The target was a peptidase M1 leukotriene A4 hydrolase/aminopeptidase C-terminal domain-containing protein from Euteleostomi.

Target sequence: MQNYVTFHGCGKIVPDQLVLLLDLLLEEKTFCAKTLQCLKKTYTLQEQDAEVRHRWCELVIKHKYTPSYKDVETFLLQDQAMGVYLYGELMVNEDARQQELAHRCFAAVRDQMDVSCVKVVGEMLF

Starting nanobody, numbered sequentially rather than by an antibody scheme: QVKLQESGGGLVQPGESLTLSCAVSVRRSIIYIMGWYRQAPGKQREMVASISRGGNTEYLDSVKGRFTVSRDNTKNTVKLQMNSLKPEDTAIYYCNAGVLRRPSEDDYWGQGTQVTVSS

Folding the sequences together gives this model.
Amino acid sequence: MQNYVTFHGCGKIVPDQLVLLLDLLLEEKTFCAKTLQCLKKTYTLQEQDAEVRHRWCELVIKHKYTPSYKDVETFLLQDQAMGVYLYGELMVNEDARQQELAHRCFAAVRDQMDVSCVKVVGEMLF
Amino acid sequence: QVKLQESGGGLVQPGESLTLSCAVSVRRSIIYIMGWYRQAPGKQREMVASISRGGNTEYLDSVKGRFTVSRDNTKNTVKLQMNSLKPEDTAIYYCNAGVLRRPSEDDYWGQGTQVTVSS
């Protein structure tokens, strides 16, 4: 865990490298909360472009990192097209808090979503 | 990664039944669509049946009423019950699964299982 953060933690990193780094980190079975906190702070992940923020949300959801659930909520409310790809992830852990987040966000944005996406997300949530 | 394993193919006589099964091994993903495609020699691969996570099905017209697709969301398995088989159903049958995780992620395919209906 520490090696991934240290490997990319110094100097300049471009968005494509950050996407690649997060994809590699998503293959890890476990992360401690301290590593996730450091990763978010080092790269200001919540302010990156949509592809990076999507991977950050995947990490947050996968590891049940509750301090950054607001980043997931913000993403789902702001980017309905990319957000479609996170609702399944929120349901996979069978975690009441993640499920509630998914239902709340879906209810808030469903009228703005394409009809086919509403159907697919509804099938995942219900 | 996602792995698909088909089973249940074989050689049968016209009018007989077969059940195809596909187990999808996936880590931390919800499979939103599962289904079956087939490819006969010299023909294009065609969709035979699909089923969404909510149970909505689609069928190739020539198999409607004879084939039934079902899925078990807990086990991530999809089955194709093939009744009243005809020689024209002879093909390699491929399991297909779509994971709704990223826009660039292609569907996943099994290696195929042969179904042969003797003439």

Every structure and outcome described here was computed, and none was measured.

## Variant 1: S52E

In the starting design, the first incumbent, Ser52 of CDR2 formed a hydrogen bond with the target's Glu123. With S52E, the predicted affinity fell sharply. The variant could not be placed reliably on the target, probably because the change set one carboxylate against another.

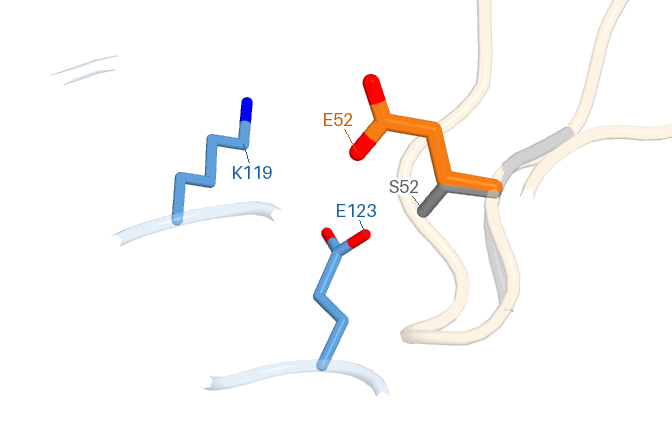
S52E near Lys119 and Glu123, laid onto the earlier design's pose, with the old side chain gray, the new one orange and target residues blue. Each close-up shows one of several predicted models, with close polar atoms joined by dashes; the description keeps to bonds found in a majority of the models.

## Variant 2: I30L + R102G

Ile30 of CDR1 rested against the target's Gly88, Met91, Val92 and Met124, while Arg102 of CDR3 formed salt bridges with its Asp23 and Glu58. I30L + R102G yielded a binder predicted to grip less firmly than the incumbent. Its binding geometry was uncertain, and this variant alone could not separate the reshaped hydrophobic side chain from the lost charge.

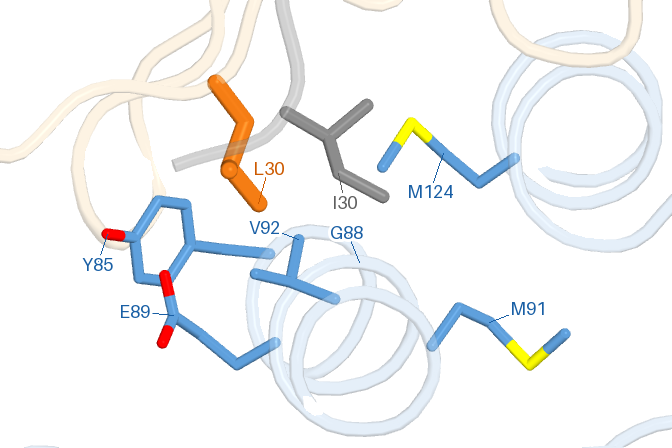
I30L among the target's Tyr85, Gly88, Glu89, Met91, Val92 and Met124.

## Variant 3: R102G

R102G alone removed the arginine that bridged the target's Asp23 and Glu58 and lay against its like-charged Arg55. The binder was expected to bind less avidly, and again no dependable pose emerged. Losing the salt bridges was the likely cause, and could account for the preceding result without implicating I30L.

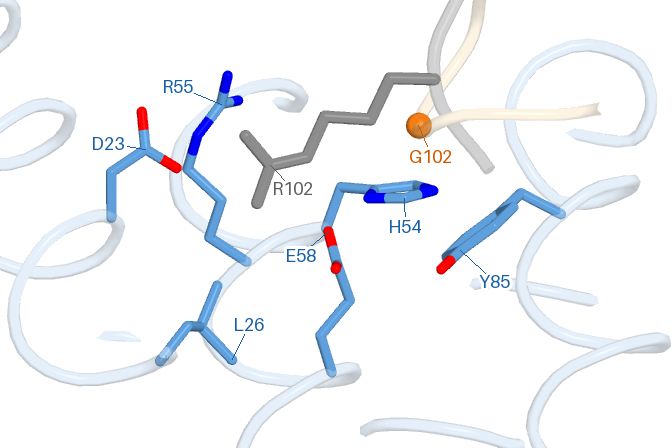
R102G with the target's Asp23, Arg55, Glu58 and neighboring residues.

## Variant 4: R28T

Arg28 of CDR1 paired with the target's Glu89, hydrogen-bonded to Asn93 and touched Lys62 and Val92. Introduced into the incumbent, R28T produced a large loss in predicted binding. The model settled on no convincing complex, suggesting that the starting pose depended on contacts that a short, neutral threonine could not supply.

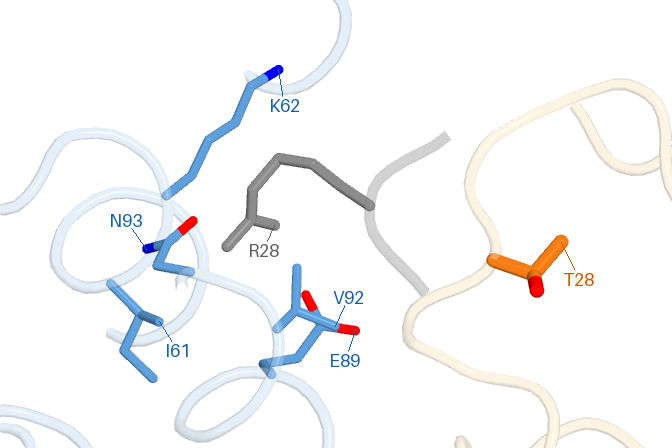
R28T, laid onto the earlier design's pose, near the target's Lys62, Glu89, Val92 and Asn93.

## Variant 5: I33R

Ile33 of CDR1 had no consistent contact with the target. When the binder carried I33R, its predicted affinity rose greatly, and the variant became the incumbent.

Arg33 lay against the target's Glu123 and formed a salt bridge with it, and the pose shifted. The binder's Tyr32 also reached Glu123, while Ser52 lost its hydrogen bond there. Ile30 exchanged the target's Met91 for Tyr85 and Glu89, and Arg28 left the target's Lys62. A positive partner for Glu123 probably anchored this new arrangement.

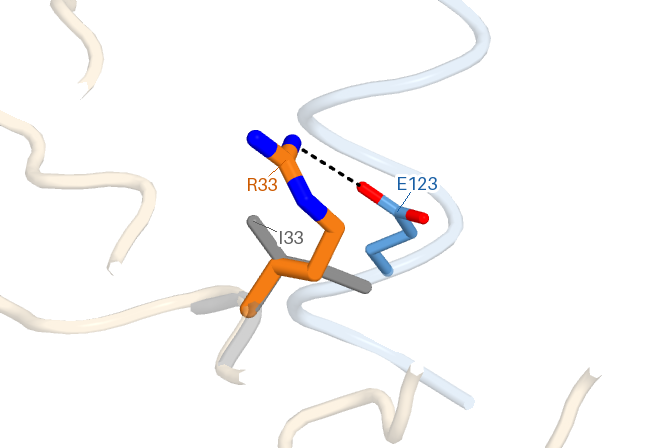
I33R beside the target's Glu123, with the old binder laid onto the new pose.

## Variant 6: R53Y + E105A

In the shifted pose, Arg53 of CDR2 touched the target's Met91 and Met124, hydrogen-bonded to the Met91 backbone and formed a salt bridge with Glu94. Glu105 of CDR3 lay against the target's Val120. Bearing R53Y + E105A, the binder was predicted to bind more readily, and both changes were carried forward.

Tyr53 packed against the target's Val92 and Met124 and retained a backbone hydrogen bond to Glu123. Ala105 still touched Val120, and the binder's Leu100 gained contact with the target's Tyr85. Both changes put uncharged residues against hydrophobic surface, a plausible benefit, but their contributions could not be separated.

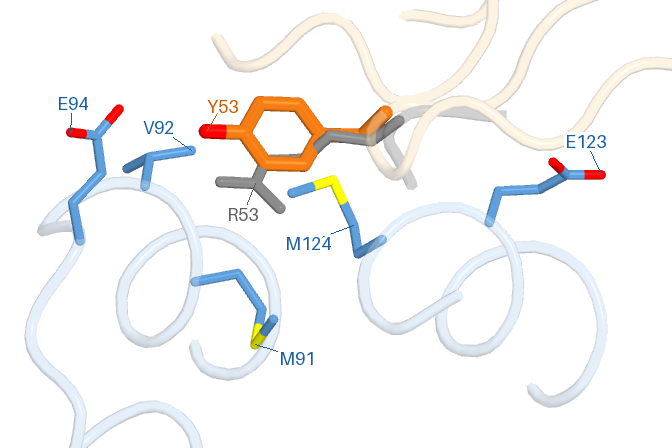
R53Y with the target's Met91, Val92, Glu94, Glu123 and Met124.

## Variant 7: P103G

Pro103 of CDR3 only grazed the target's Ala81. With P103G, the predicted affinity rose, and this variant became the incumbent. Gly103 made no lasting contact, so the contacts did not explain the gain. A more flexible backbone may have let the loop settle more comfortably.

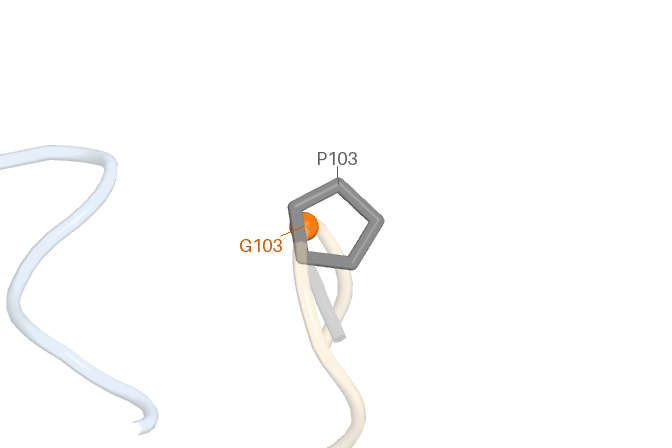
P103G, with no target residue close enough to be drawn.

## Variant 8: A105Y

Ala105 now made only marginal contact with the target's Val120. A105Y yielded a binder predicted to grip about as firmly as the incumbent, which was retained. Tyr105 reached the target's Val84, Ser116 and Val120 and hydrogen-bonded to Ser116. There was evidently room for a ring, but the added contacts brought no clear benefit.

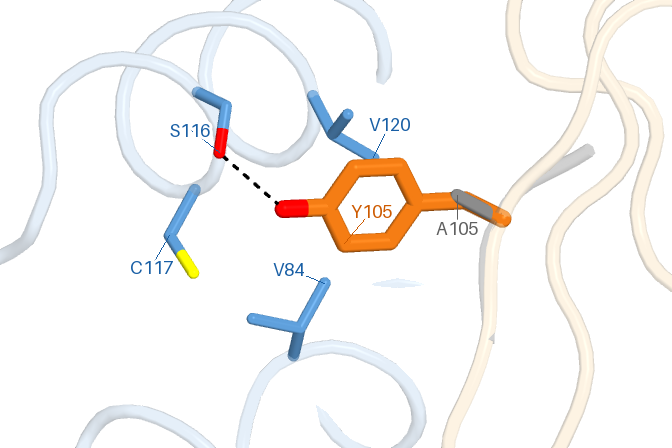
A105Y near the target's Val84, Ser116, Cys117 and Val120.

## Variant 9: Y53L

In the incumbent, Tyr53 covered the target's Met91, Val92 and Met124. With Y53L, the binder was expected to bind less avidly. Leu53 kept Val92, Met124 and the backbone bond to Glu123 but missed Met91, and the binder's Ile30 lost Met124. New polar contacts from the binder's Arg28 and Ser52 did not compensate. Leucine probably covered this hydrophobic patch less well than an aromatic ring.

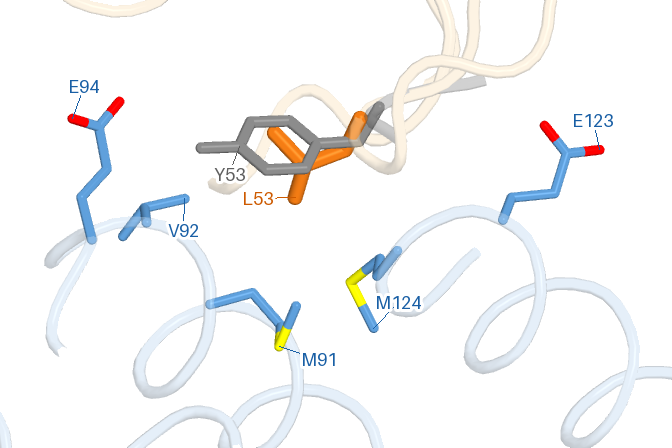
Y53L with the target's Met91, Val92, Glu94, Glu123 and Met124.

## Variant 10: Y53G + G54F

Tyr53 lay on the target's Met91, Val92 and Met124, and both it and Gly54 made backbone hydrogen bonds to Glu123. Introduced together, Y53G + G54F produced a large loss in predicted binding.

Gly53 kept only its backbone bond, while Phe54 lost its own and packed against the target's Met91, Leu125 and Phe126. Contact with the target's Met124 was lost by Ile30 and gained by Leu100. A ring at 54 apparently could not replace one at 53, although either change might have contributed to the loss.

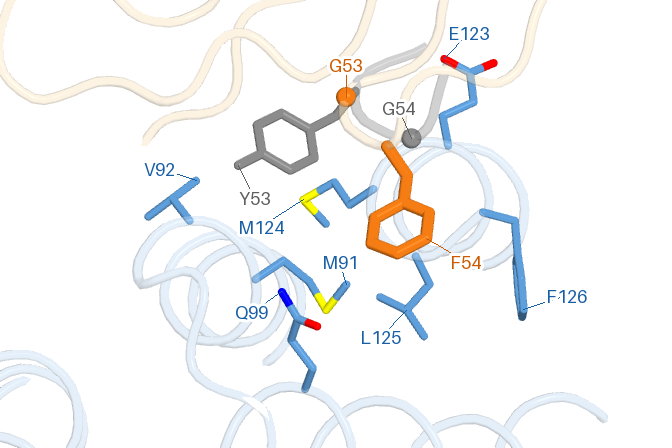
Y53G + G54F near the target's Met91, Val92 and Glu123 through Phe126.

## Variant 11: R102N

Arg102 still bridged the target's Asp23 and Glu58, and lay against His54 and Arg55. When the binder carried R102N, its predicted affinity fell. Asn102 hydrogen-bonded to the target's His54 and touched Tyr85, and the binder's Arg28 picked up a salt bridge with Glu58. These contacts seemed a poor exchange for an arginine that engaged both acids.

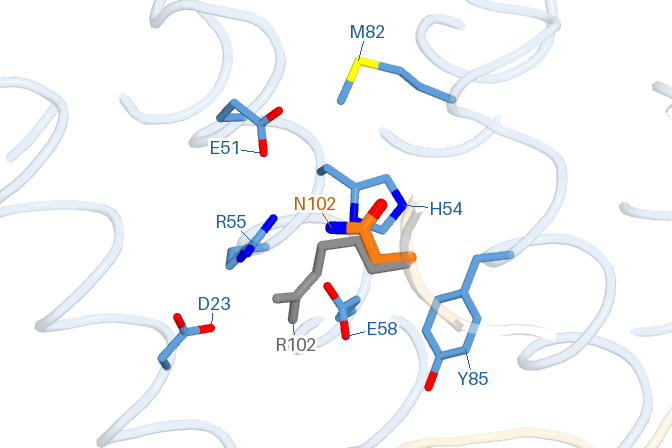
R102N near the target's Asp23, His54, Arg55, Glu58 and Tyr85.

## Variant 12: R102E

R102E reversed the charge of a residue that paired with the target's Asp23 and Glu58 but sat close to its Arg55. So changed, the binder was predicted to bind less readily. Glu102 touched His54 and formed a salt bridge with Arg55, but also lay near the like-charged Glu58. The two acids appeared to matter more at this site than the single arginine.

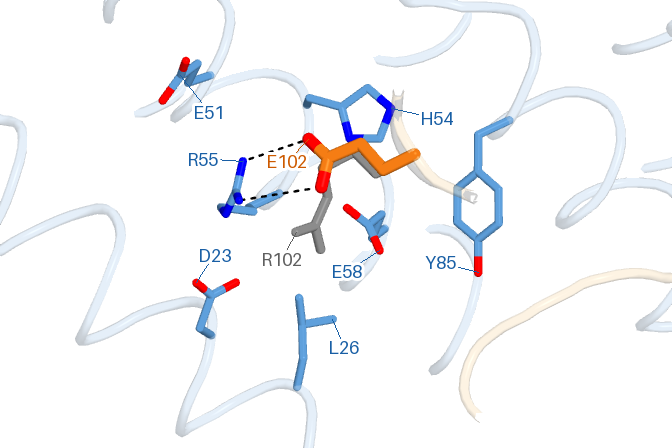
R102E near the target's Asp23, His54, Arg55 and Glu58.

## Variant 13: Y53W

Y53W enlarged the ring lying on the target's Met91, Val92 and Met124. With this change, the predicted affinity stayed about where it was, and the incumbent stood. Trp53 reproduced all three contacts and the backbone bond to Glu123. Either aromatic residue seemed able to cover the patch, with no advantage from extra size.

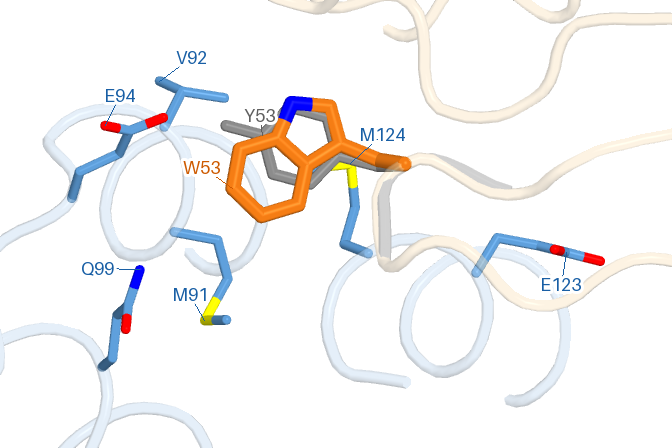
Y53W near the target's Met91, Val92, Glu123 and Met124.

## Variant 14: R102Q

R102Q placed a fairly long, neutral side chain where arginine had bridged the target's Asp23 and Glu58. It yielded a binder predicted to grip less firmly than the incumbent. Gln102 touched only the target's His54. Like glycine, asparagine and glutamate, it lacked the positive charge that this site appeared to require.

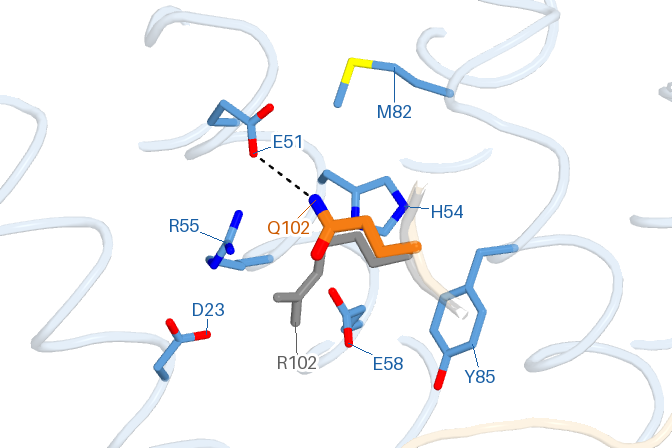
R102Q near the target's Asp23, His54, Arg55 and Glu58.

## Variant 15: G54P + G55L

In CDR2, Gly54 made a backbone hydrogen bond to the target's Glu123, and Gly55 brushed its Phe126. With G54P + G55L, the binder was expected to bind much as before, and neither change was kept.

Proline, which has no backbone amide hydrogen, lost the bond but packed against the target's Met124, Leu125 and Phe126. Leu55 found no stable partner. The binder's Ser52 and Asn56 gained contacts with Phe126, and Ala105 with Val120. The new contacts may simply have offset the lost bond.

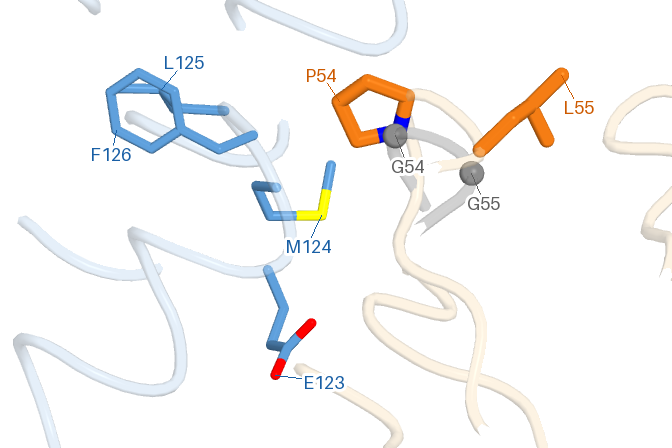
G54P + G55L beside the target's Glu123, Met124, Leu125 and Phe126.

## Variant 16: R28S

Arg28, once paired with the target's Glu89, now formed a salt bridge with its Glu27. Introduced into the incumbent, R28S produced essentially no net change in predicted binding and was not adopted. Ser28 made only a glancing contact with the target's Tyr85. The contrast with R28T suggested that the arginine mattered in the starting pose but became dispensable in the later complex, although the replacements also differed.

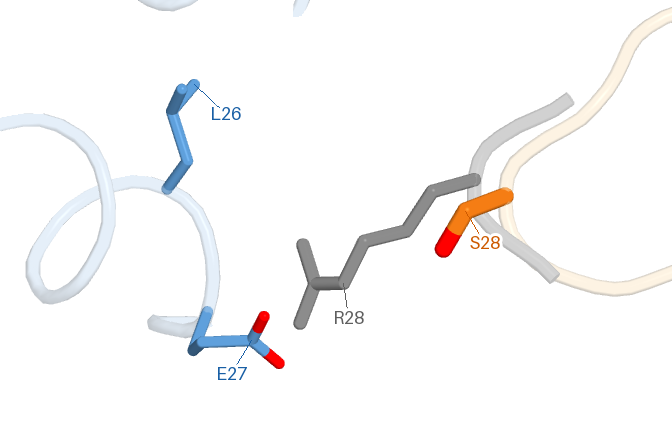
R28S near the target's Leu26 and Glu27.

## Variant 17: Y53R + G54N

Tyr53 covered the target's Met91, Val92 and Met124, and it and Gly54 were both bonded to the Glu123 backbone. When the binder carried Y53R + G54N, its predicted affinity fell.

Arg53 touched only Val92 and Met124, while Asn54 hydrogen-bonded to the target's Leu125 backbone and met Phe126. Both backbone bonds to Glu123 disappeared, as did Ser52's contact with it, though Ala105 gained the target's Val120. Losing the ring and these bonds was a plausible cause, but neither change was isolated.

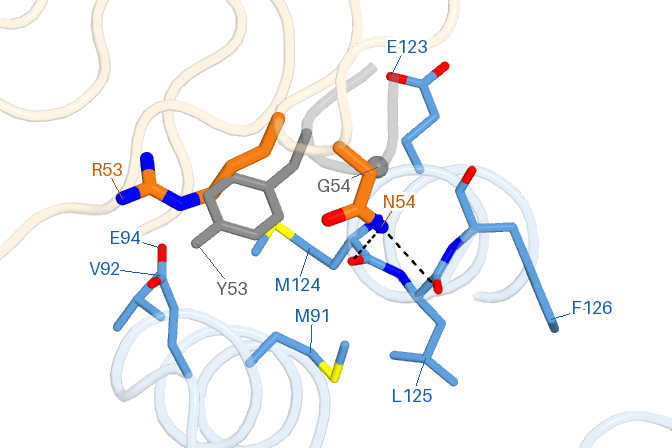
Y53R + G54N near the target's Met91, Val92 and Glu123 through Phe126.

## The resulting design and the target's preferences

The best design was variant 7, which carried I33R + R53Y + P103G + E105A. It had a confidently modelled interface and was predicted to bind far better than the starting nanobody.

Final sequence: QVKLQESGGGLVQPGESLTLSCAVSVRRSIIYRMGWYRQAPGKQREMVASISYGGNTEYLDSVKGRFTVSRDNTKNTVKLQMNSLKPEDTAIYYCNAGVLRRGSADDYWGQGTQVTVSS

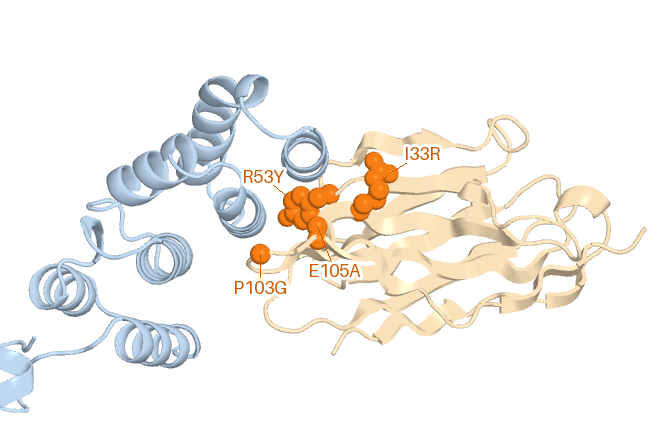
The whole final complex, with the target pale blue, the binder pale orange and side chains that differ from the start as orange spheres.

The predictions favored a binder with positive charges at two acidic sites on this largely helical surface: Arg33 against the target's Glu123, and Arg102 against its Asp23 and Glu58. They also favored hydrophobic cover, with an aromatic residue at 53, tyrosine or tryptophan, over the target's Met91, Val92 and Met124. The binder's Ile30, Tyr32 and Leu100 extended that cover across the target's Val84, Tyr85, Val92, Val120 and Met124, although none was varied alone.

Glycine was preferred to proline at binder position 103. Gly54 supplied a backbone bond to Glu123, though proline was tolerated there alongside Leu55. In the later complex, neither arginine at 28 nor a ring at 105 offered a clear advantage. The predictions argued against neutral or acidic residues at 102, against giving up the aromatic ring at 53 and, at least in the starting pose, against an acid at 52 facing the target's Glu123.